# Design review: an antibody Fv against a Natrialbaceae metal-binding protein

The target is a metal-binding protein from Natrialbaceae, or possibly one domain of it. The site spans neighbouring helices, a connecting loop and the C-terminal tail.

Target sequence: MRRDELINLHALLREIRGAMADRGDVHPEAFAAYDHQRTRPMHVHRAKRDHKRAVRLLLWGIVRSITVETEVPAPRQ

Starting Fv: VH: QVQLVQSGAEVKKPGASVKVSCKASGYNFLQSYAHWVRQAPGQRPEWMGWIFPGFGIPKYSQKFQDRVNLTRDTSASTVFMELINLRFEDTAIYYCIRLNPTAPWGQGTLVTVSS VL: EIVLTQSPLSLPVTLGQPASISCRSSQDLSKITKTIWFNWFQQRPGQSPRRLIYKVSNRVSGVPDRFSGSGSGTDFTLRISRVEAEDIGVYYCMQESAEPLTFGQGTRLEIK

The two are predicted to dock like this:
């Protein structure tokens, strides 16, 4: 994924998080690691690696928010 | 089945450090926060911080941030809590926990600080 | 920091009778998060705490239906409709709406 595409995805996932929060679906821990790190979509000068990490944290937070009351089983070996 | 299995009880002298392990199984370790809470005798539980194992990102409560270090070993599905410069008041049971409602707490690790 | 204040701190009850435990938050939790992430825990002697209630009023699977939670804003209540001998222990309220996560002082439930 190109860096500018990744930054656009980063911004989109923040909008999705916002909509989920407006519905009350978000446990505060879901995005705690995202909120703790400093990279935001507007930081266009930050490395692609930093935006990729931020995107992954947002995706994990969205998944946590969708399945907040359900455990996802670990894969079996 | 979801499990958090902690290392055994420890006895330490004031000024020493302790490192408690918590081995996770039965869930997606990399995508689930691990929190640490302690409970001194006769007192309420007290939150110490969390770690997100996927990137090893920790956050500490202000009370403990100068003395606690949270780490993980992804290959062993294990998180660690290290507390340095131990004092008598650090005597407590230390728990690793998850905030998912159905997830049981770790069994607890008694740390006794005595001279 | 959000302070949770429980009352009473000691609650002697007769078996088969109802019990009620209150927890007051120093801040209105509904102003922090839209969903109120408020919990009740039971700690039996010699055991780790066990979650009974999450999101104010939802029972954890396997918790008897004699336990119920209610409340809003700053005032929350755990009710046991009929106390049984296995209910002896210390009960804690706990909030996850804001860091640091905080617990109440505990209420010791004892049989008269």
């Amino acid at each position: 994924m190109r860096r500018d595409e990744l930054i656009n995805l980063h911004a989109l996932l923040r909008e999705i998080r916002g909509a989920m929060a407006d519905r009350g679906d978000v446990h505060p821990e879901a995005f705690a690691a995202y909120d703790h790190q400093r990279t935001r979509p507007m930081h266009v000068h930050r490395a692609k690696r930093d935006h990729k990490r931020a995107v992954r944290l947002l995706l994990w937070g969205i998944v946590r928010s969708i399945t907040v009351e359900t455990e996802v089983p670990a894969p079996r070996q | 089945q979801v499990q958090l299995v902690q290392s055994g009880a420890e006895v330490k002298k004031p000024g020493a450090s302790v490192k408690v392990s918590c081995k996770a199984s039965g869930y997606n370790f990399l995508q689930s926060y691990a929190h640490w809470v302690r409970q001194a005798p006769g007192q309420r539980p007290e939150w110490m911080g969390w770690i997100f194992p996927g990137f090893g990102i920790p956050k500490y409560s202000q009370k403990f941030q100068d003395r606690v270090n949270l780490t993980r070993d992804t290959s062993a599905s294990t998180v660690f809590m290290e507390l340095i410069n131990l004092r008598f008041e650090d005597t407590a049971i230390y728990y690793c926990i998850r905030l998912n409602p159905t997830a049981p707490w770790g069994q607890g690790t008694l740390v006794t600080v005595s001279s | 920091e959000i302070v949770l204040t429980q009352s009473p701190l000691s609650l002697p009850v007769t078996l088969g009778q109802p019990a009620s435990i209150s927890c007051r938050s120093s801040q209105d939790l509904s102003k922090i998060t839209k969903t109120i992430w408020f919990n009740w825990f039971q700690q039996r002697p010699g055991q780790s705490p066990r979650r009974l209630i999450y999101k104010v009023s939802n029972r954890v699977s396997g918790v008897p239906d004699r336990f119920s939670g209610s409340g809003s804003g700053t005032d929350f209540t755990l009710r046991i409709s009929r106390v049984e001998a296995e209910d002896i222990g210390v009960y804690y309220c706990m909030q996850e709406s804001a860091e640091p996560l905080t617990f109440g002082q505990g209420t010791r439930l004892e049989i008269k």

All structures here are computational predictions, and every effect is calculated from the modelled interface rather than measured. Numbering is sequential along each chain. Antibody residues are marked heavy or light, and unmarked residues belong to the target. Each candidate is built on and compared with the template, the best design so far.

## CDR-H1 and the target's tail

The first candidate carries heavy N28M, replacing an asparagine that only grazes V72. The edit is predicted to strengthen binding and enters the template. Methionine lies against W60 and along V72, P73, A74 and P75, a largely nonpolar surface that probably suits it better than a short amide.

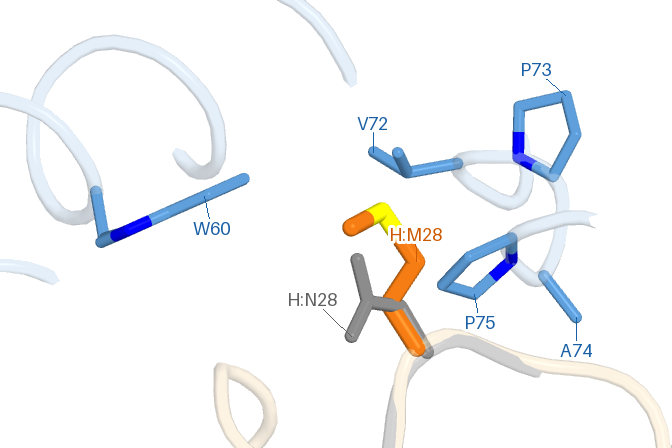
Heavy N28M beside target W60 and V72 to P75, with the old side chain gray, the new one orange and target residues blue. The close-ups each come from a single predicted structure, whose polar contacts are dashed; the description keeps to bonds found in a majority of the models.

## CDR-H2 and the helical face

Heavy F55Y/P58N comes with light E99Y. Heavy F55 rests against R53, R56 and L57, the heavy P58 backbone hydrogen-bonds to H36, and light E99 skims A32. Together the edits are expected to enhance affinity, and all are carried forward. Heavy Y55 keeps R53 and L57, and light Y99 covers P28 and E29, while contact with H36 fades at heavy positions 58 and 59. Either tyrosine could contribute, but this candidate cannot separate the edits.

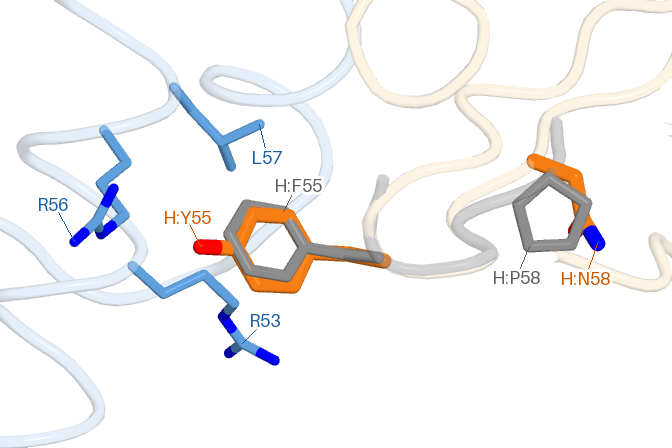
Heavy F55Y/P58N with target R53, R56 and L57.

Heavy F52L exchanges a ring that sits against A33 and L57 for a branched side chain. This is expected to hurt badly, and the template stands. Leucine meets W60 instead, heavy M28 loses W60, and heavy Y33 loses its hydrogen bond to A32. The loss may reflect a rearrangement spreading into CDR-H1.

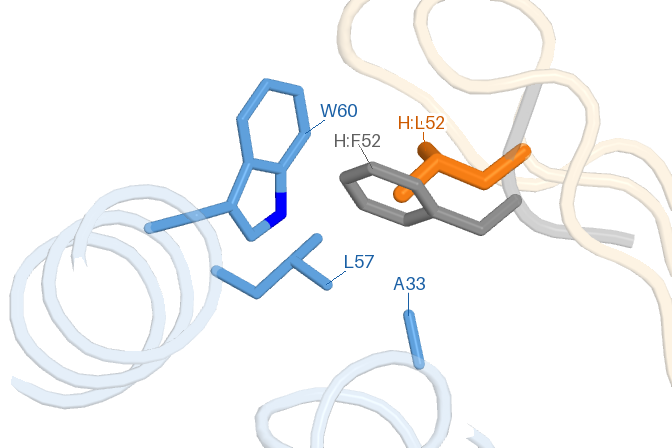
Heavy F52L among target A33, L57 and W60.

## The segment from H27 to A33

The next candidate combines heavy Y33S/H35K with light T33V. Heavy Y33 nestles against E29, A32 and A33 and hydrogen-bonds to their backbone, heavy H35 bonds to E29, and light T33 brushes P28. The set is predicted to weaken binding greatly and is dropped. No reliable bound arrangement emerges, so disrupted bonding around E29 is only a plausible cause.

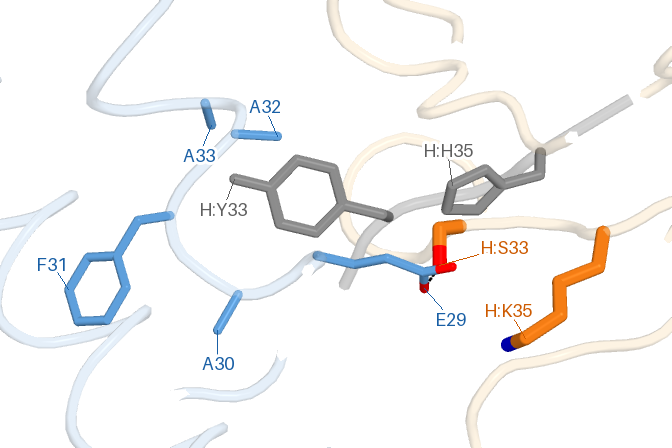
Heavy Y33S/H35K with target E29 to A33.

Light Y99E returns the tyrosine over P28 and E29 to glutamate. Predicted affinity is essentially unchanged, so the template keeps tyrosine. Glutamate finds no steady partner, while heavy Y33 gains a backbone bond to A30. The ring appears dispensable, which suggests that the earlier gain owes more to heavy F55Y/P58N.

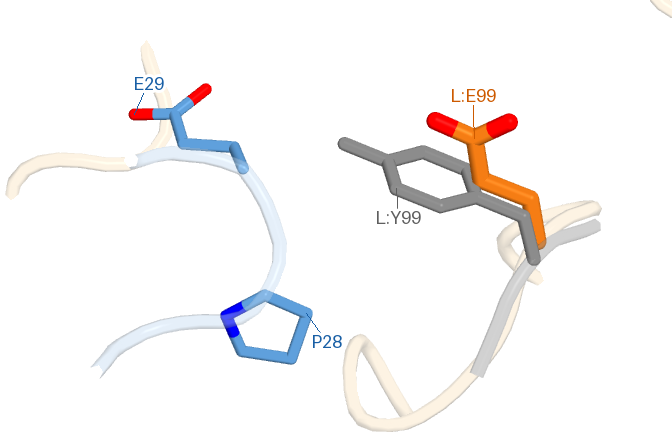
Light Y99E next to target P28 and E29.

Heavy Y33W enlarges the ring that bonds to the backbone of E29, A32 and A33. It is expected to reduce affinity sharply and is not kept. Tryptophan retains the E29 bond but leaves A32 and A33 for A30 and R64, and the salt bridge from light K55 to E69 disappears. The indole probably cannot reproduce tyrosine's fit and bonding geometry.

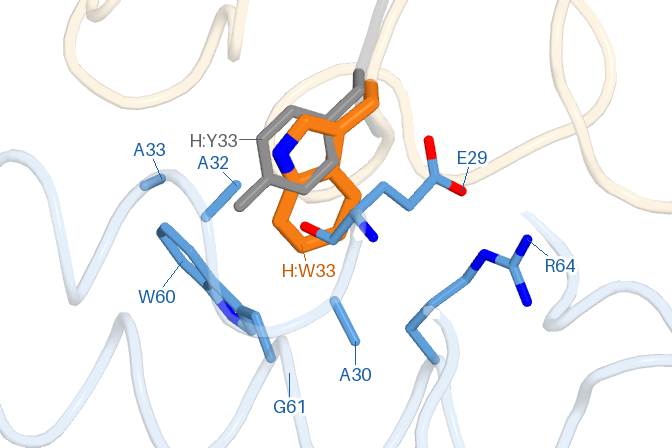
Heavy Y33W with target E29, A30, A32, A33, W60 and R64.

Light E96A shortens a glutamate that lies against H27 and hydrogen-bonds to it. By itself, the edit is predicted to weaken binding severely, so glutamate stays. Alanine loses H27 and scarcely reaches P28, suggesting that this histidine needs a polar partner of sufficient length.

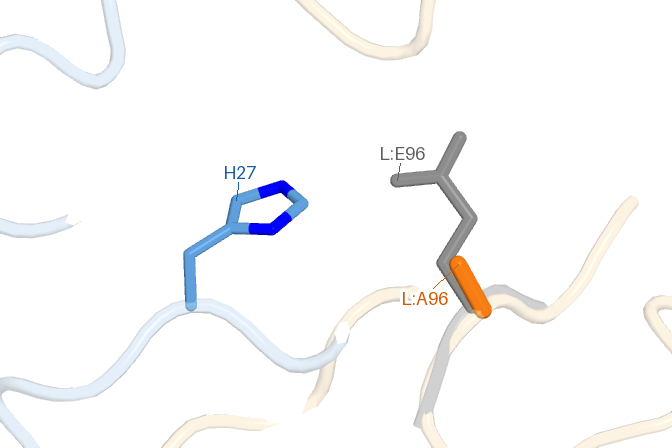
Light E96A facing target H27.

Heavy Y33R puts a flexible cation where tyrosine holds E29, A32 and A33. The candidate is expected to hurt greatly and is set aside. Its placement on the target is uncertain. Arginine can donate hydrogen bonds, but presumably cannot stand in for a rigid ring with a well-placed hydroxyl.

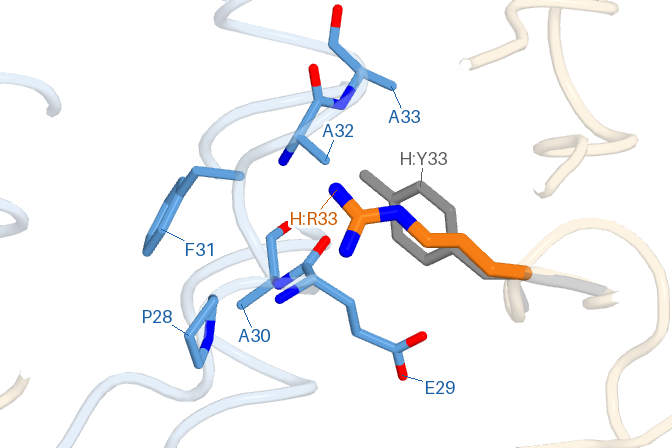
Heavy Y33R laid onto the template's pose, with target P28 to A33.

## The heavy loops around A33, H36 and W60

Heavy F52L/N58P changes the phenylalanine against A33 and L57 and restores proline where asparagine grazes H36. The pair is expected to help and becomes the template. Heavy L52 touches both A33 and W60, while heavy Y55 gains A33 and H36, hydrogen-bonding to the latter. Heavy M28 gives up W60, and heavy I57 gives up A33. Since the same leucine fares badly alongside heavy N58, proline may constrain CDR-H2 into a shape that accommodates it.

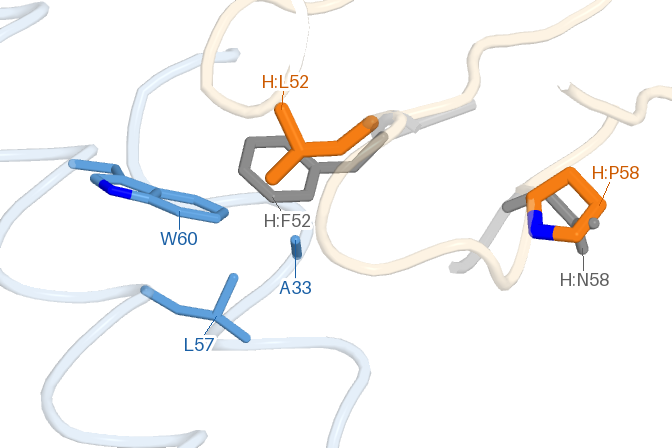
Heavy F52L/N58P with target A33, L57 and W60.

In heavy Y27R/Y33F/I57L, the original residues respectively skim the tail, grip E29, A30, A32 and A33, and lean on H36. The combination is expected to reduce affinity greatly, leaving the template as it is. The complex cannot be modelled with confidence. Phenylalanine lacks tyrosine's hydrogen-bonding hydroxyl, a likely liability, although the other edits may share the blame.

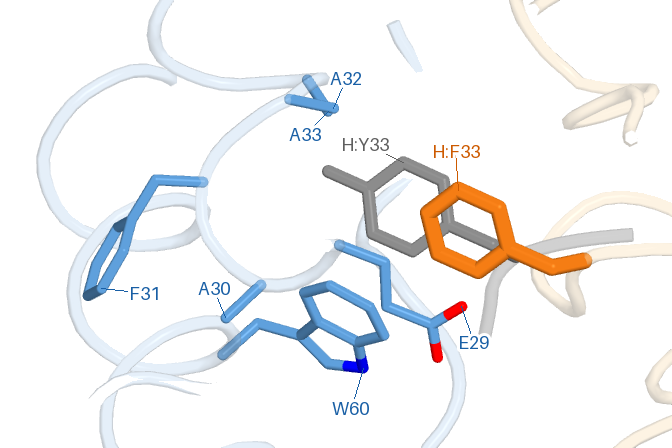
Heavy Y33F with target E29 to A33 and W60.

Heavy Y33W/G54N replaces that backbone-binding tyrosine along with a glycine at the edge of W60. These edits are predicted to weaken binding substantially, and neither is retained. Asparagine settles against W60, but tryptophan touches E29, A30 and R64 without any backbone bonds. The added contact apparently cannot offset the cost already seen with tryptophan alone.

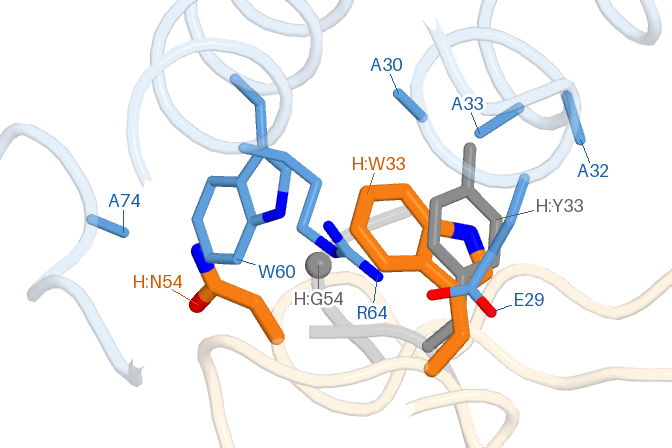
Heavy Y33W/G54N with target E29, A30, A32, A33, W60 and R64.

Heavy Y33L/Y55D/T102R alters all the heavy CDRs. Heavy Y33 holds its usual backbone site, and heavy T102 brushes E69 and E71. Heavy Y55 contacts A33, R53 and L57 and bonds to H36 and the Q37 backbone. The candidate is expected to hurt severely and is discarded. Leucine keeps only contact with E29, aspartate touches L57 and forms a salt bridge with R53, and arginine hardly reaches E71. The new charge pair probably cannot repay the loss of both rings and their hydrogen bonds.

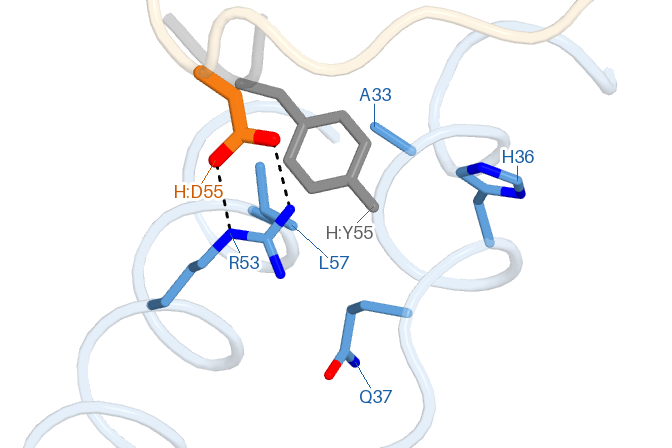
Heavy Y55D among target A33, H36, Q37, R53 and L57.

## The P28 loop, the adjoining helix and the tail

Light S97D adds a charge where serine makes glancing contact with P28. It is expected neither to help nor to hurt, and serine remains. Aspartate is just as peripheral, which may explain the tolerance, although light Y99 slips off P28.

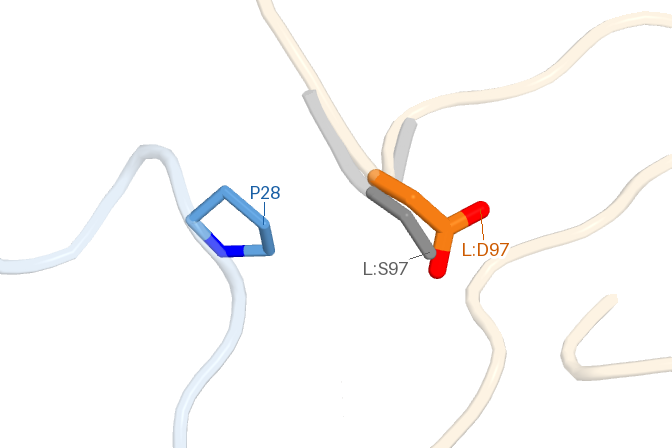
Light S97D near target P28.

Heavy M28V/W50F shrinks the methionine along V72, P73 and P75 and the tryptophan over A32 and A33. The pair is expected to reduce affinity and is not adopted. Valine reaches only A74 and phenylalanine only A32, while heavy Y33 and heavy L52 also lose packing against A33. Thinner coverage of either patch could be responsible.

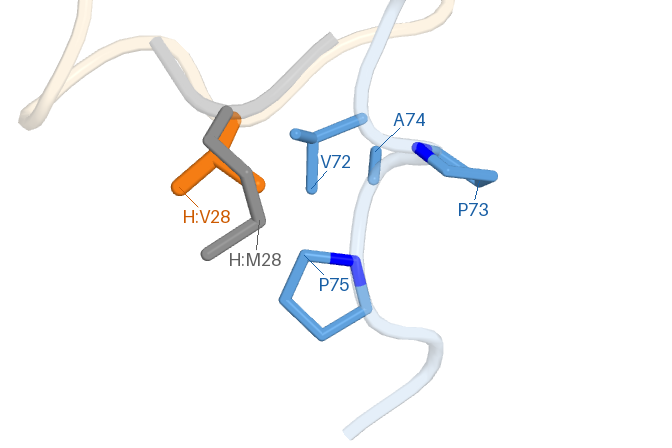
Heavy M28V along target V72 to P75.

Heavy Y33M/H35R is joined by light S97M. The heavy residues being replaced both hydrogen-bond to E29, the tyrosine also to A32 and A33, while the serine grazes P28. This set is predicted to weaken binding greatly, so the template holds. Without a dependable model of the complex, the contacts offer no explanation, though the result echoes other replacements of heavy Y33.

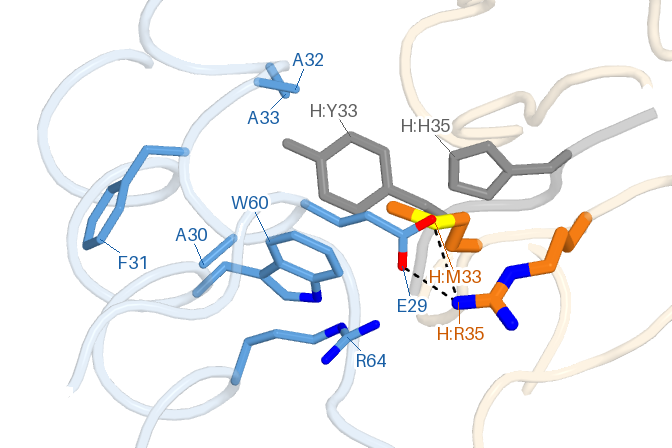
Heavy Y33M/H35R with target E29 to A33, W60 and R64.

Heavy Y33D and light T35V each replace a backbone partner: tyrosine bonds to E29, A32 and A33, and threonine to G24. The edits are expected to reduce affinity steeply and are left out. Aspartate touches W60 and pairs with R64, valine cannot keep the G24 bond, and heavy H35 loses its bond to E29. New polar links from heavy K59 to E29 and heavy N100 to E71 seem insufficient to replace the original network.

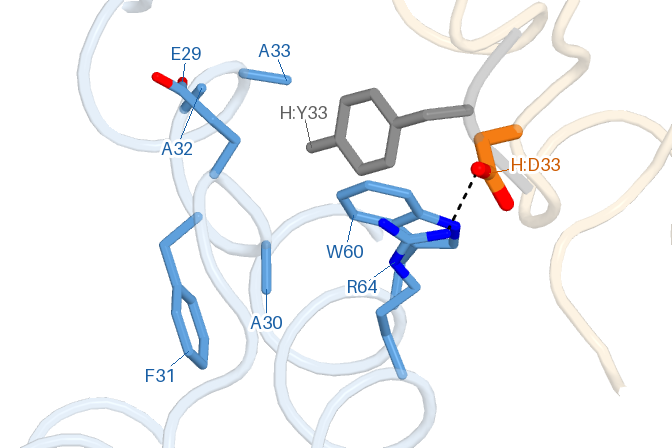
Heavy Y33D with target E29 to A33, W60 and R64.

## The whole interface

The best design is the template established by heavy F52L/N58P. Relative to the start, it carries heavy N28M/F52L/F55Y and light E99Y. It is predicted to bind far more strongly, and its interface is modelled with confidence.

Final Fv: VH: QVQLVQSGAEVKKPGASVKVSCKASGYMFLQSYAHWVRQAPGQRPEWMGWILPGYGIPKYSQKFQDRVNLTRDTSASTVFMELINLRFEDTAIYYCIRLNPTAPWGQGTLVTVSS VL: EIVLTQSPLSLPVTLGQPASISCRSSQDLSKITKTIWFNWFQQRPGQSPRRLIYKVSNRVSGVPDRFSGSGSGTDFTLRISRVEAEDIGVYYCMQESAYPLTFGQGTRLEIK

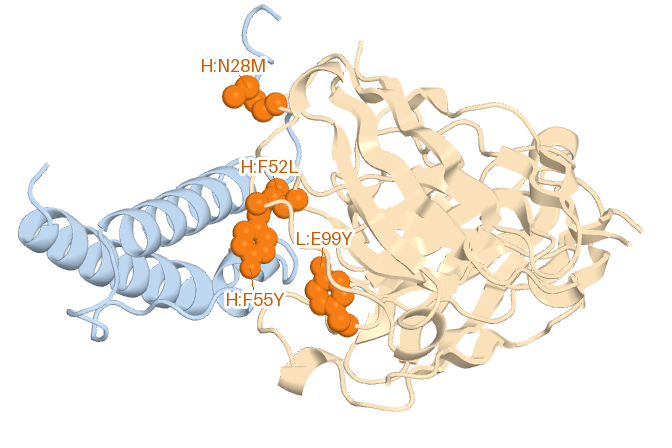
The final complex, with the target pale blue, the antibody pale orange and side chains that differ from the start as orange spheres.

The predictions favor a binder centred on the target's H27 to A33 segment, with tyrosine at heavy 33 bonding to the backbone and glutamate at light 96 engaging H27. Single edits support both preferences. Heavy H35, the broad ring of heavy W50 and the hydroxyl of light T35 also look worth keeping, though their evidence comes from combined edits.

Around this core, the models favor a long nonpolar side chain such as methionine at heavy 28 for the tail, and tyrosine at heavy 55 near H36. Leucine at heavy 52 is favored with proline at heavy 58, but not with asparagine there. Light 97 and 99 tolerate the alternatives tried. The predictions argue against replacing heavy Y33, truncating light E96, thinning the packing over the tail and A33, or trading fitted rings and backbone hydrogen bonds for new salt bridges.